Engineer: The target is a DUF1440 domain-containing protein from Halobacteriales, possibly one domain of a longer chain: MAGFLAGVVATVWKTATAITGRRQGLTALPSPFPLALIERIVGADAPRTTRYPVAAVSHLGYGGTMGAVFALLWPRGDGPRGAAWGAFLWVIQQAVFFPFVGWGPFGRDLSRTASLETLLHHLIYGLALGVLTRDGPEDR
Engineer: The binder is a nanobody, and this starting sequence is the first reference: QVQLVESGGGLVQPGRSLRLSCAASGYDDDIYYMAWYRQAPGKQRELVASINIGGLTDYADSVKGRFTISRDNGKNTVYLQMNSLKPEDTAVYYCNVDGTPYWGQGTQVTVSS

Here is the predicted structure of the unmutated complex.
């Protein structure tokens, strides 16, 4: 439970940094990755009232689930283990999910800059996750 | 419902210039990201240049310094100025918006002596 909640909180931090960059026109990503993923599944023509909430819930659920898995592997987390976990999840995103949304492995069909930008997002997630699981109730 | 219409391609000699245009329609929101891709026969489609709503650009190494991407947000139109064209630039050029899997017919660029 602490791992899932830590994953949700870490996802909120990562998402806040991504949204800020996008609102300022600074991101090289064509769209938020969770939205691109959901649009691939349900179609970009689906109503915004469907696409955006589904993307948000799926994004938080995935981040929470991966936080729970992290806590199972390392019940007492730390920054370096969290960052390593984030980097691992980034590799999965780049090798599996980027090709699925049409952006190619590691941004081949989009941009290497966009690919590396998502590495930063995953490192933010992983570091936050490692810190948040450091002293959880279950670890004491 | 999103439609992408590329134009401006043609047959030119090496060292010459072309300017490509792509008009996007059927989009509900402001278009954040616009890009040009190209695909030569037997090759995978590759990113040539991209530009976001804030003017941030990215270029493939093979075209950096020779190609310039720009956009007119009022018309949802993206342009690619291609200078110092080489035979290796021969391809069908496609535009893309927001990284979606929707593609137009493309415009053929042929650079040959």
């Amino acid at each position: 439970m602490a791992g899932f909640l830590a994953g949700v909180v870490a996802t909120v931090w990562k998402t806040a940094t991504a949204i800020t960059g996008r609102r300022q026109g600074l991101t090289a990503l064509p769209s938020p990755f969770p939205l691109a993923l959901i649009e691939r599944i349900v179609g970009a023509d689906a109503p915004r009232t469907t696409r955006y909430p589904v993307a948000a819930v799926s994004h938080l659920g995935y981040g929470g689930t991966m936080g729970a898995v992290f806590a199972l592997l390392w019940p007492r987390g730390d920054g370096p283990r969290g960052a390593a976990w984030g980097a691992f999840l980034w590799v999965i995103q780049q090798a599996v999910f980027f090709p699925f949304v049409g952006w190619g492995p590691f941004g081949r069909d989009l941009s290497r800059t966009a690919s590396l930008e998502t590495l930063l997002h995953h490192l933010i997630y992983g570091l936050a996750l490692g810190v948040l699981t450091r002293d959880g109730p279950e670890d004491r | 419902q999103v439609q992408l219409v590329e134009s401006g391609g043609g047959l030119v000699q090496p060292g010459r210039s072309l300017r490509l245009s792509c008009a996007a329609s059927g989009y509900d929101d402001d278009i954040y990201y616009m890009a040009w891709y190209r695909q030569a026969p037997g090759k995978q489609r590759e990113l040539v240049a991209s530009i976001n709503i804030g003017g941030l650009t990215d270029y493939a190494d093979s075209v950096k310094g020779r190609f310039t991407i720009s956009r007119d947000n009022g018309k949802n139109t993206v342009y690619l100025q291609m200078n110092s064209l080489k035979p290796e630039d021969t391809a069908v050029y496609y535009c893309n918006v927001d990284g979606t899997p929707y593609w137009g017919q493309g415009t053929q660029v042929t650079v040959s002596s």
Engineer: Where does it sit on the target?

Analyst: Every structure here is a computed model, and each verdict on binding is inferred from such models; nothing has been measured. Numbering runs sequentially along each chain, not by an antibody scheme. In the starting model, binder CDR1 does much of the work: D29 forms a salt bridge with target R48, Y32 lies against target R22, G25 and T27, and Y33 rests on target P30 and L110. Binder N52, in CDR2, hydrogen-bonds to the target backbone at G25 and T27. In CDR3, the backbone of binder G99 hydrogen-bonds to target W103, and Y102 touches target A44. Framework residues Y37 and L47 reach target D109 and S111.

Engineer: The first candidate is Y32→D, in CDR1. What outcome for binding would you anticipate?

Analyst: A decline is predicted, so the starting design remains the reference. Y32 covers target R22, G25 and T27 and hydrogen-bonds to the backbone of T27. With D32, the model finds no placement it can trust. A likely reason is that a small, charged side chain cannot replace the tyrosine's broad aromatic contact.

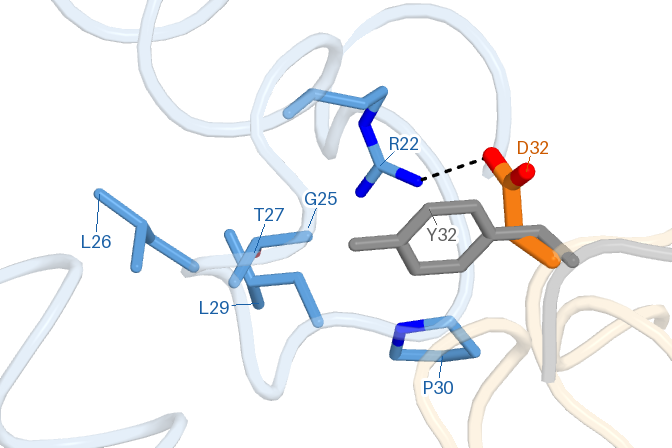
Close-up of Y32→D near target R22, G25 and T27, with the old side chain gray, the new one orange and the target's residues blue. Throughout, dashed lines are the polar contacts of just the one model drawn; the description keeps to bonds found in a majority of the models.

Engineer: Now D58→E, in CDR2. Does it weaken or strengthen the association?

Analyst: It weakens it, by prediction, and the reference stands. D58 only grazes target S111 and T113. E58 keeps the negative charge on a longer side chain, yet the model loses a dependable pose. Such light contacts give no clear reason why.

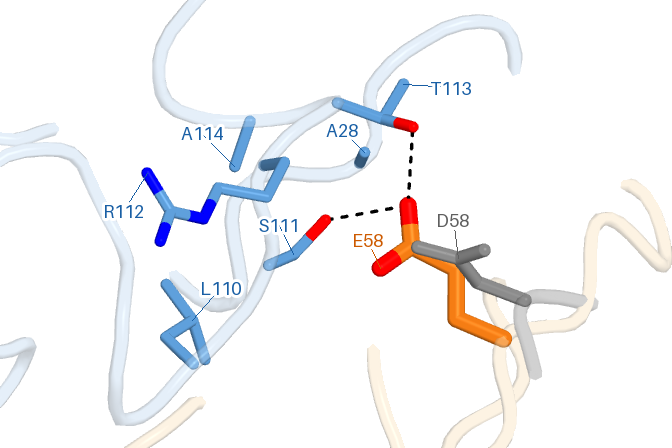
Close-up of D58→E near target L110, S111 and T113.

Engineer: The next candidate combines D58→E with two CDR3 replacements, D98→N and T100→I. Would you label it gain, loss or neutral?

Analyst: Gain, on the predictions, and this triple variant becomes the reference. E58 now hydrogen-bonds to target S111, the backbone of N98 hydrogen-bonds to target S31, and I100 settles against target A44, where T100 had no steady contact. Elsewhere, binder Y27 gains a hydrogen bond to target E39, while Y32 gives up R22, G25 and its bond to T27. D58→E alone was predicted to be worse on the earlier design, so its effect depends on context; how the three share the gain remains unknown.

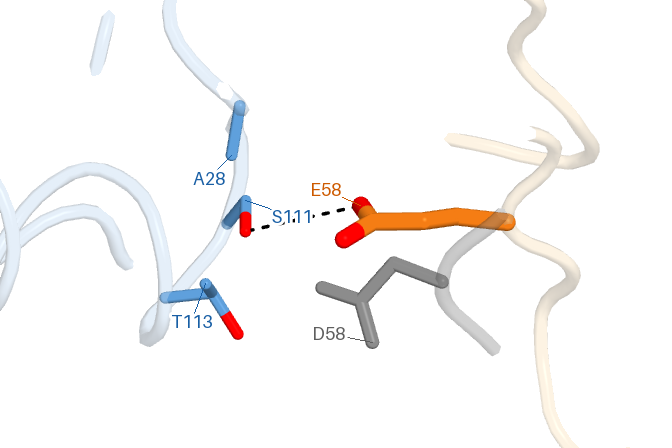
Close-up of D58→E in the triple variant, near target A28, S111 and T113.

Engineer: Suppose D28→Y were present in CDR1. Would this become a poorer binder?

Analyst: Yes, a much poorer one is predicted, and the reference is unchanged. D28 sits against target P47 and R48, with its side chain hydrogen-bonded to the R48 backbone and its own backbone bonded to R51. Y28 keeps only a faint touch on R48, and neighboring Y27 and D29 lose their hydrogen bonds to target E39 and Y52. Removing a negative charge beside two arginines probably contributes.

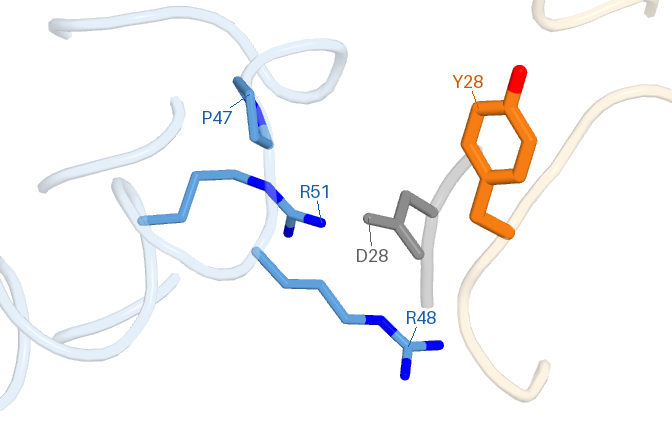
Close-up of D28→Y near target P47, R48 and R51.

Engineer: Back in CDR3, try P101→Q. What would you anticipate?

Analyst: An improvement is predicted, and Q101 is carried forward in the new reference. P101 touches only target R40. Q101 keeps that contact, adds V101 and G102, and hydrogen-bonds to the backbone of V101. The polar side chain can make a bond that proline's cannot, which may outweigh some losses elsewhere, including the N98 backbone bond to target S31.

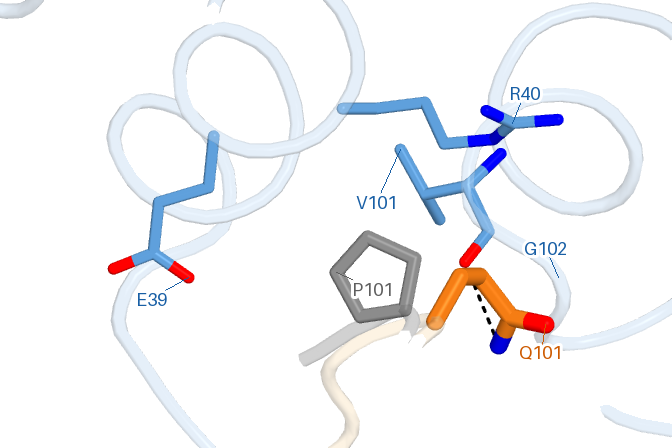
Close-up of P101→Q near target R40, V101 and G102.

Engineer: Does Y33→P, in CDR1, weaken or strengthen the association?

Analyst: It weakens it greatly in the predictions, so the reference keeps Y33. That tyrosine lies against target P30; with P33, no reliable pose emerges. The loss of a large aromatic surface is a plausible cause.

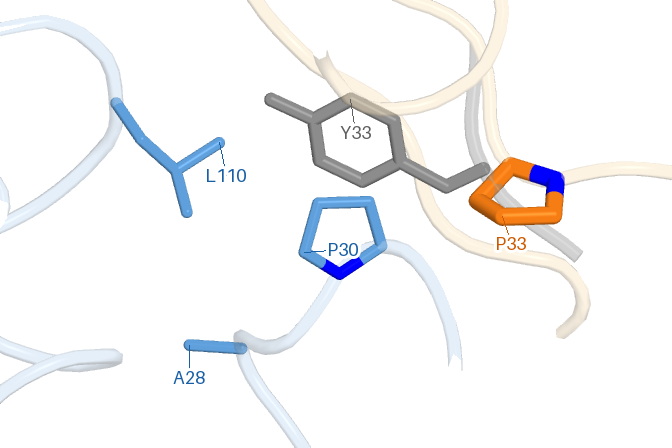
Close-up of Y33→P, laid onto the earlier design's pose, near target A28, P30 and L110.

Engineer: Y32→D again, this time on the current reference. Gain, loss or neutral?

Analyst: Gain, as predicted, and D32 enters the reference. The tyrosine has changed roles since its first test: it no longer covers R22 and G25, and its remaining contact is a hydrogen bond to target Y52. D32 instead forms a salt bridge with target R22. Opposite charges suit each other here, and there is less aromatic contact to sacrifice than before.

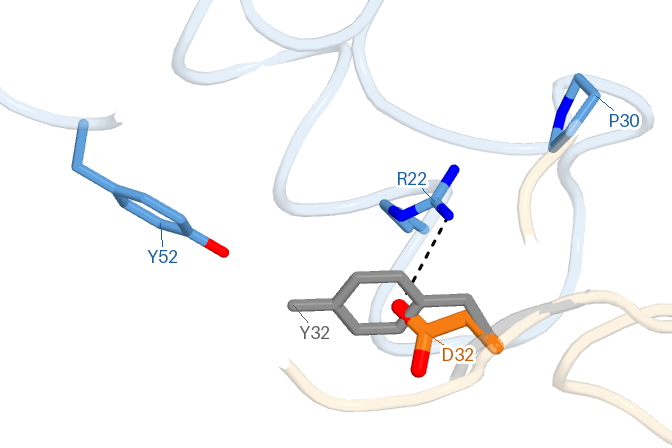
Close-up of Y32→D in the later reference, near target R22, P30 and Y52.

Engineer: Suppose three CDR3 replacements came together: N98→V, G99→Y and I100→K. A poorer binder?

Analyst: Yes, far poorer by prediction, and the reference stays. N98 lightly touches target P30 and S31, the G99 backbone hydrogen-bonds to W103, and I100 skims E39 and A44. None of these contacts survives in a trustworthy pose. Changing three neighbors at once alters size, polarity and charge together, so the blame cannot be divided.

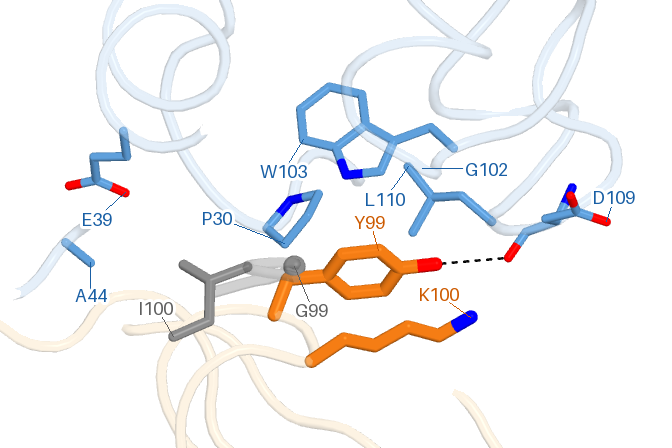
Close-up of G99→Y and I100→K near target E39, A44, W103 and L110.

Engineer: Next is Y27→N, in CDR1. What outcome would you anticipate?

Analyst: A steep decline is predicted, so Y27 remains in the reference. It rests on target E39 and hydrogen-bonds to it, whereas N27 finds no lasting partner. Asparagine is probably too short to keep that contact. Binder V2 also loses its contacts with target A44 and D45, and a new salt bridge from D28 to target R51 does not appear to compensate.

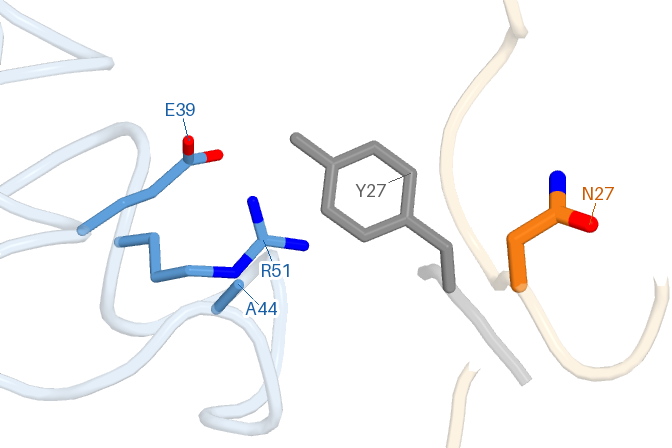
Close-up of Y27→N near target E39, A44 and R51.

Engineer: Does E58→N, in CDR2, weaken or strengthen the association?

Analyst: It does neither to any clear degree in the predictions; the reference keeps E58. The hydrogen bond from E58 to target S111 disappears, leaving N58 with slight contact to L110 and S111, while binder Y33 gains contact with L110. The S111 bond therefore seems dispensable in this setting.

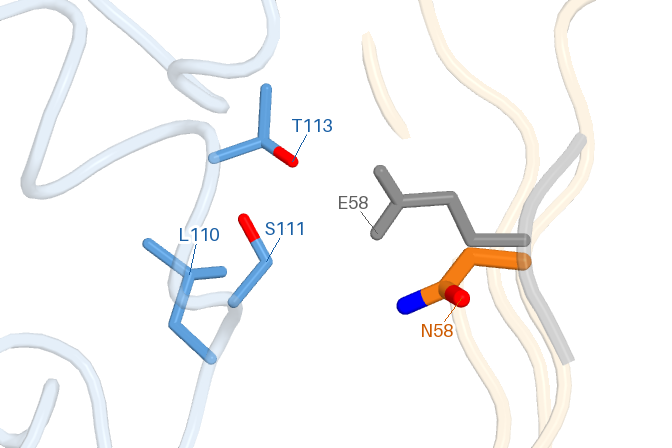
Close-up of E58→N near target L110, S111 and T113.

Engineer: How would you label D29→I, in CDR1: gain, loss or neutral?

Analyst: Loss, and a large one by prediction, so the reference is unchanged. D29 makes salt bridges with target R48 and R51 and hydrogen-bonds to Y52, despite having the like-charged E39 nearby. I29 merely brushes the two arginines. An uncharged, greasy side chain cannot form those salt bridges, and a new one from binder D30 to R48 does not seem to make up for them.

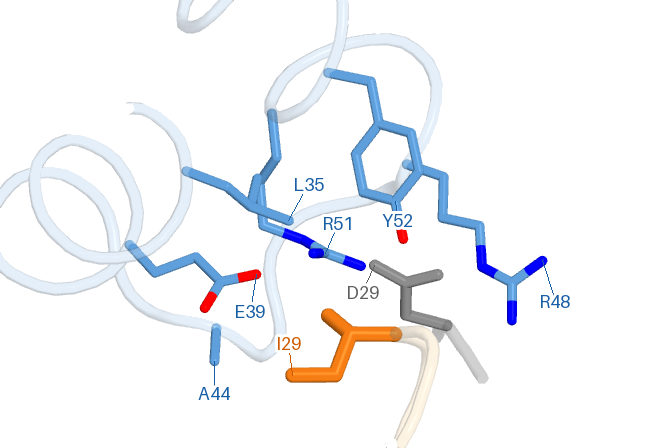
Close-up of D29→I near target E39, R48, R51 and Y52.

Engineer: Suppose N98→D returned CDR3 position 98 to its starting residue. Would the binder be poorer?

Analyst: Yes, much poorer is the prediction, and N98 stays in the reference. Oddly, both residues touch target P30 and S31 only lightly. The visible losses are elsewhere: V2 leaves A44, Y27 loses its hydrogen bond to E39, and D28 leaves P47. The replacement adds a negative charge, but the local contacts do not show why that should matter so much.

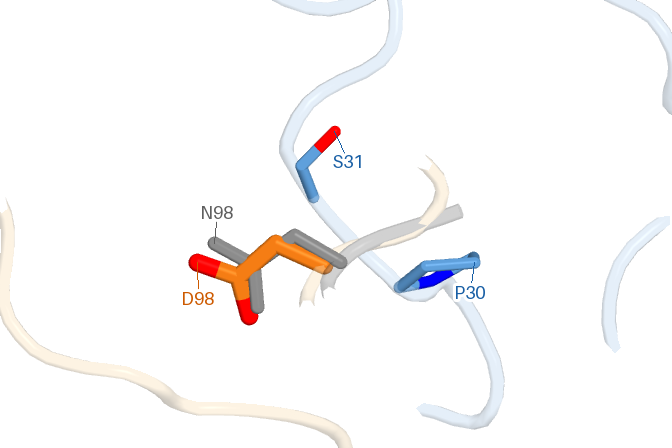
Close-up of N98→D near target P30 and S31.

Engineer: Here is another set of three: Y27→L in CDR1, E58→D in CDR2 and I100→V in CDR3. What would you anticipate?

Analyst: A large decline is predicted, and the reference holds. L27 loses contact with target E39, as N27 did. D58 retains the hydrogen bond to S111, and V100 moves onto A36 and R40. Leucine's inability to hydrogen-bond may contribute at position 27, but the set does not isolate any one replacement.

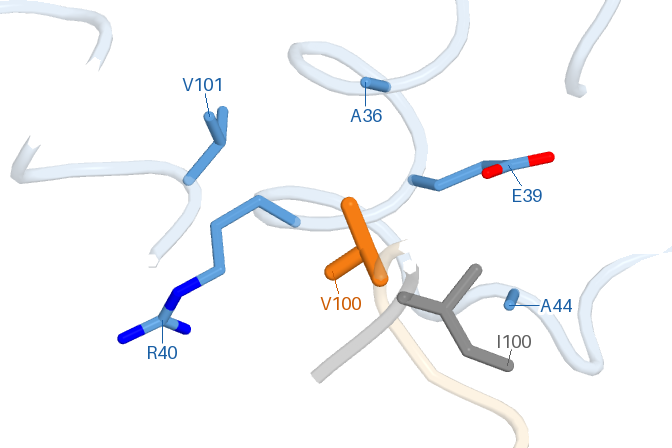
Close-up of I100→V near target A36, E39, R40 and A44.

Engineer: Does I100→F alone weaken or strengthen the association?

Analyst: It weakens it, the predictions suggest, so I100 stays in the reference. F100 actually rests more firmly on target E39 and A44 than I100 does. Meanwhile V2 loses A44, and D28 trades its salt bridge with R48 for one with R51. The larger ring may disturb its surroundings, but the contacts leave the cause unsettled.

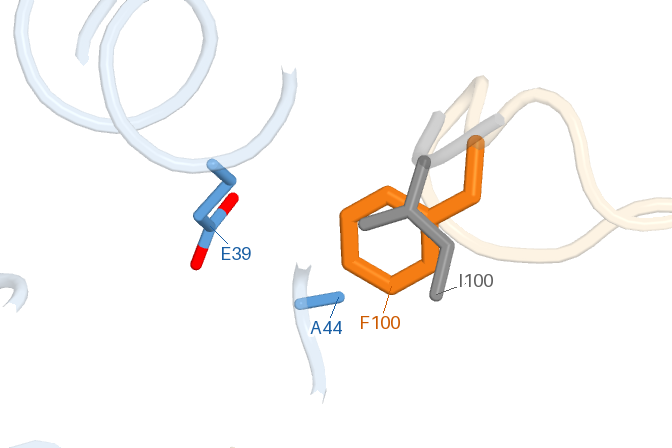
Close-up of I100→F near target E39 and A44.

Engineer: Label G99→I, also in CDR3: gain, loss or neutral?

Analyst: Loss, by prediction, and the reference retains G99. I99 gains contact with target P30, W103 and L110, but the backbone hydrogen bond to W103 is gone, and Q101 loses touch with V101 and G102. A bulkier side chain probably crowds a spot where glycine's small size helps.

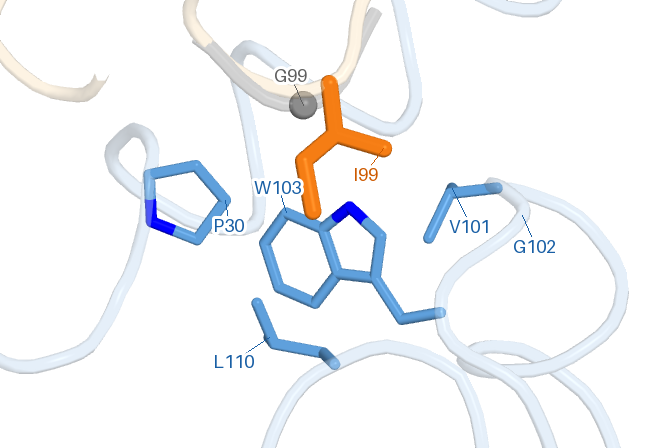
Close-up of G99→I near target P30, W103 and L110.

Engineer: Suppose Y27→R were present in CDR1. A poorer binder?

Analyst: No, about as good as before is the prediction, so the reference keeps Y27. R27 replaces the tyrosine's hydrogen bond with a salt bridge to target E39. The opposite charges fit, though the like-charged R51 lies close, which may offset the benefit.

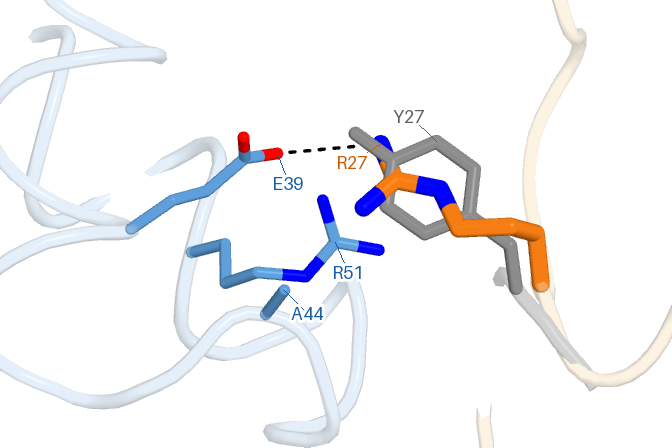
Close-up of Y27→R near target E39, A44 and R51.

Engineer: And N98→Y, in CDR3? What outcome for binding would you anticipate?

Analyst: A severe decline is predicted, and the reference is unchanged. N98 has only light contact with target P30 and S31, and Y98 yields no dependable pose. Its bulk may be a problem, though size cannot explain the poor prediction for D98, which is close to asparagine in size.

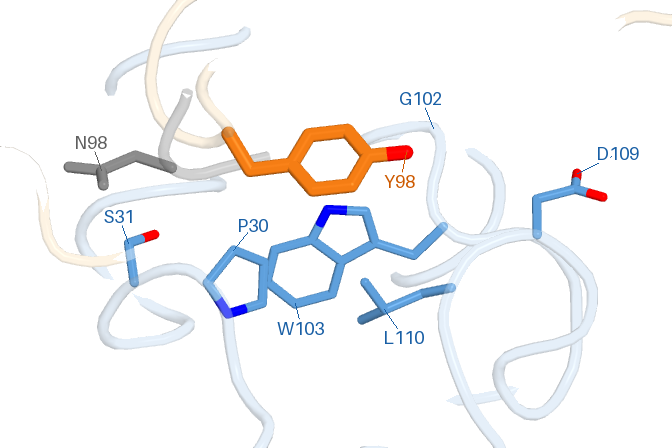
Close-up of N98→Y near target P30, S31, W103 and L110.

Engineer: Which design is best overall, and how does it compare with the start?

Analyst: The reference that gained Y32→D on its second test is the best. It carries Y32→D, D58→E, D98→N, T100→I and P101→Q, and is predicted to bind far better than the start, with moderate confidence in the modelled interface. Its sequence is: QVQLVESGGGLVQPGRSLRLSCAASGYDDDIDYMAWYRQAPGKQRELVASINIGGLTEYADSVKGRFTISRDNGKNTVYLQMNSLKPEDTAVYYCNVNGIQYWGQGTQVTVSS

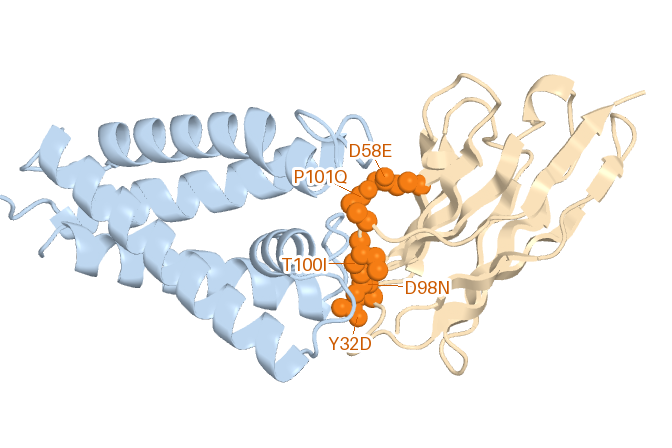
The whole final complex, with the target pale blue, the binder pale orange and the side chains that differ from the start shown as orange spheres.

Engineer: What does this target want from a binder?

Analyst: The predictions favor acidic side chains in CDR1 facing the target's arginines: D28 and D29 near R48 and R51, and D32 near R22. The benefit at 32 depends on the rest of the design, since the same replacement looks harmful in the starting one. Position 27 needs a side chain that holds E39; tyrosine and arginine both do so, while asparagine does not. Y33 appears to supply useful aromatic contact with P30, though only proline was tested against it.

In CDR3, the predictions favor asparagine at 98, glycine at 99, isoleucine over phenylalanine at 100, and glutamine over proline at 101, where it reaches the V101 backbone. Position 58 is more forgiving: glutamate and asparagine look equivalent in the final design. Valine or lysine at 100 appeared only in grouped replacements, so neither can be judged alone.

What to avoid is losing the acidic charges at 28 and 29, or adding bulk at 98 and 99. Nor should extra contacts be trusted by themselves: F100 and I99 both gain some, yet both are predicted to bind less well.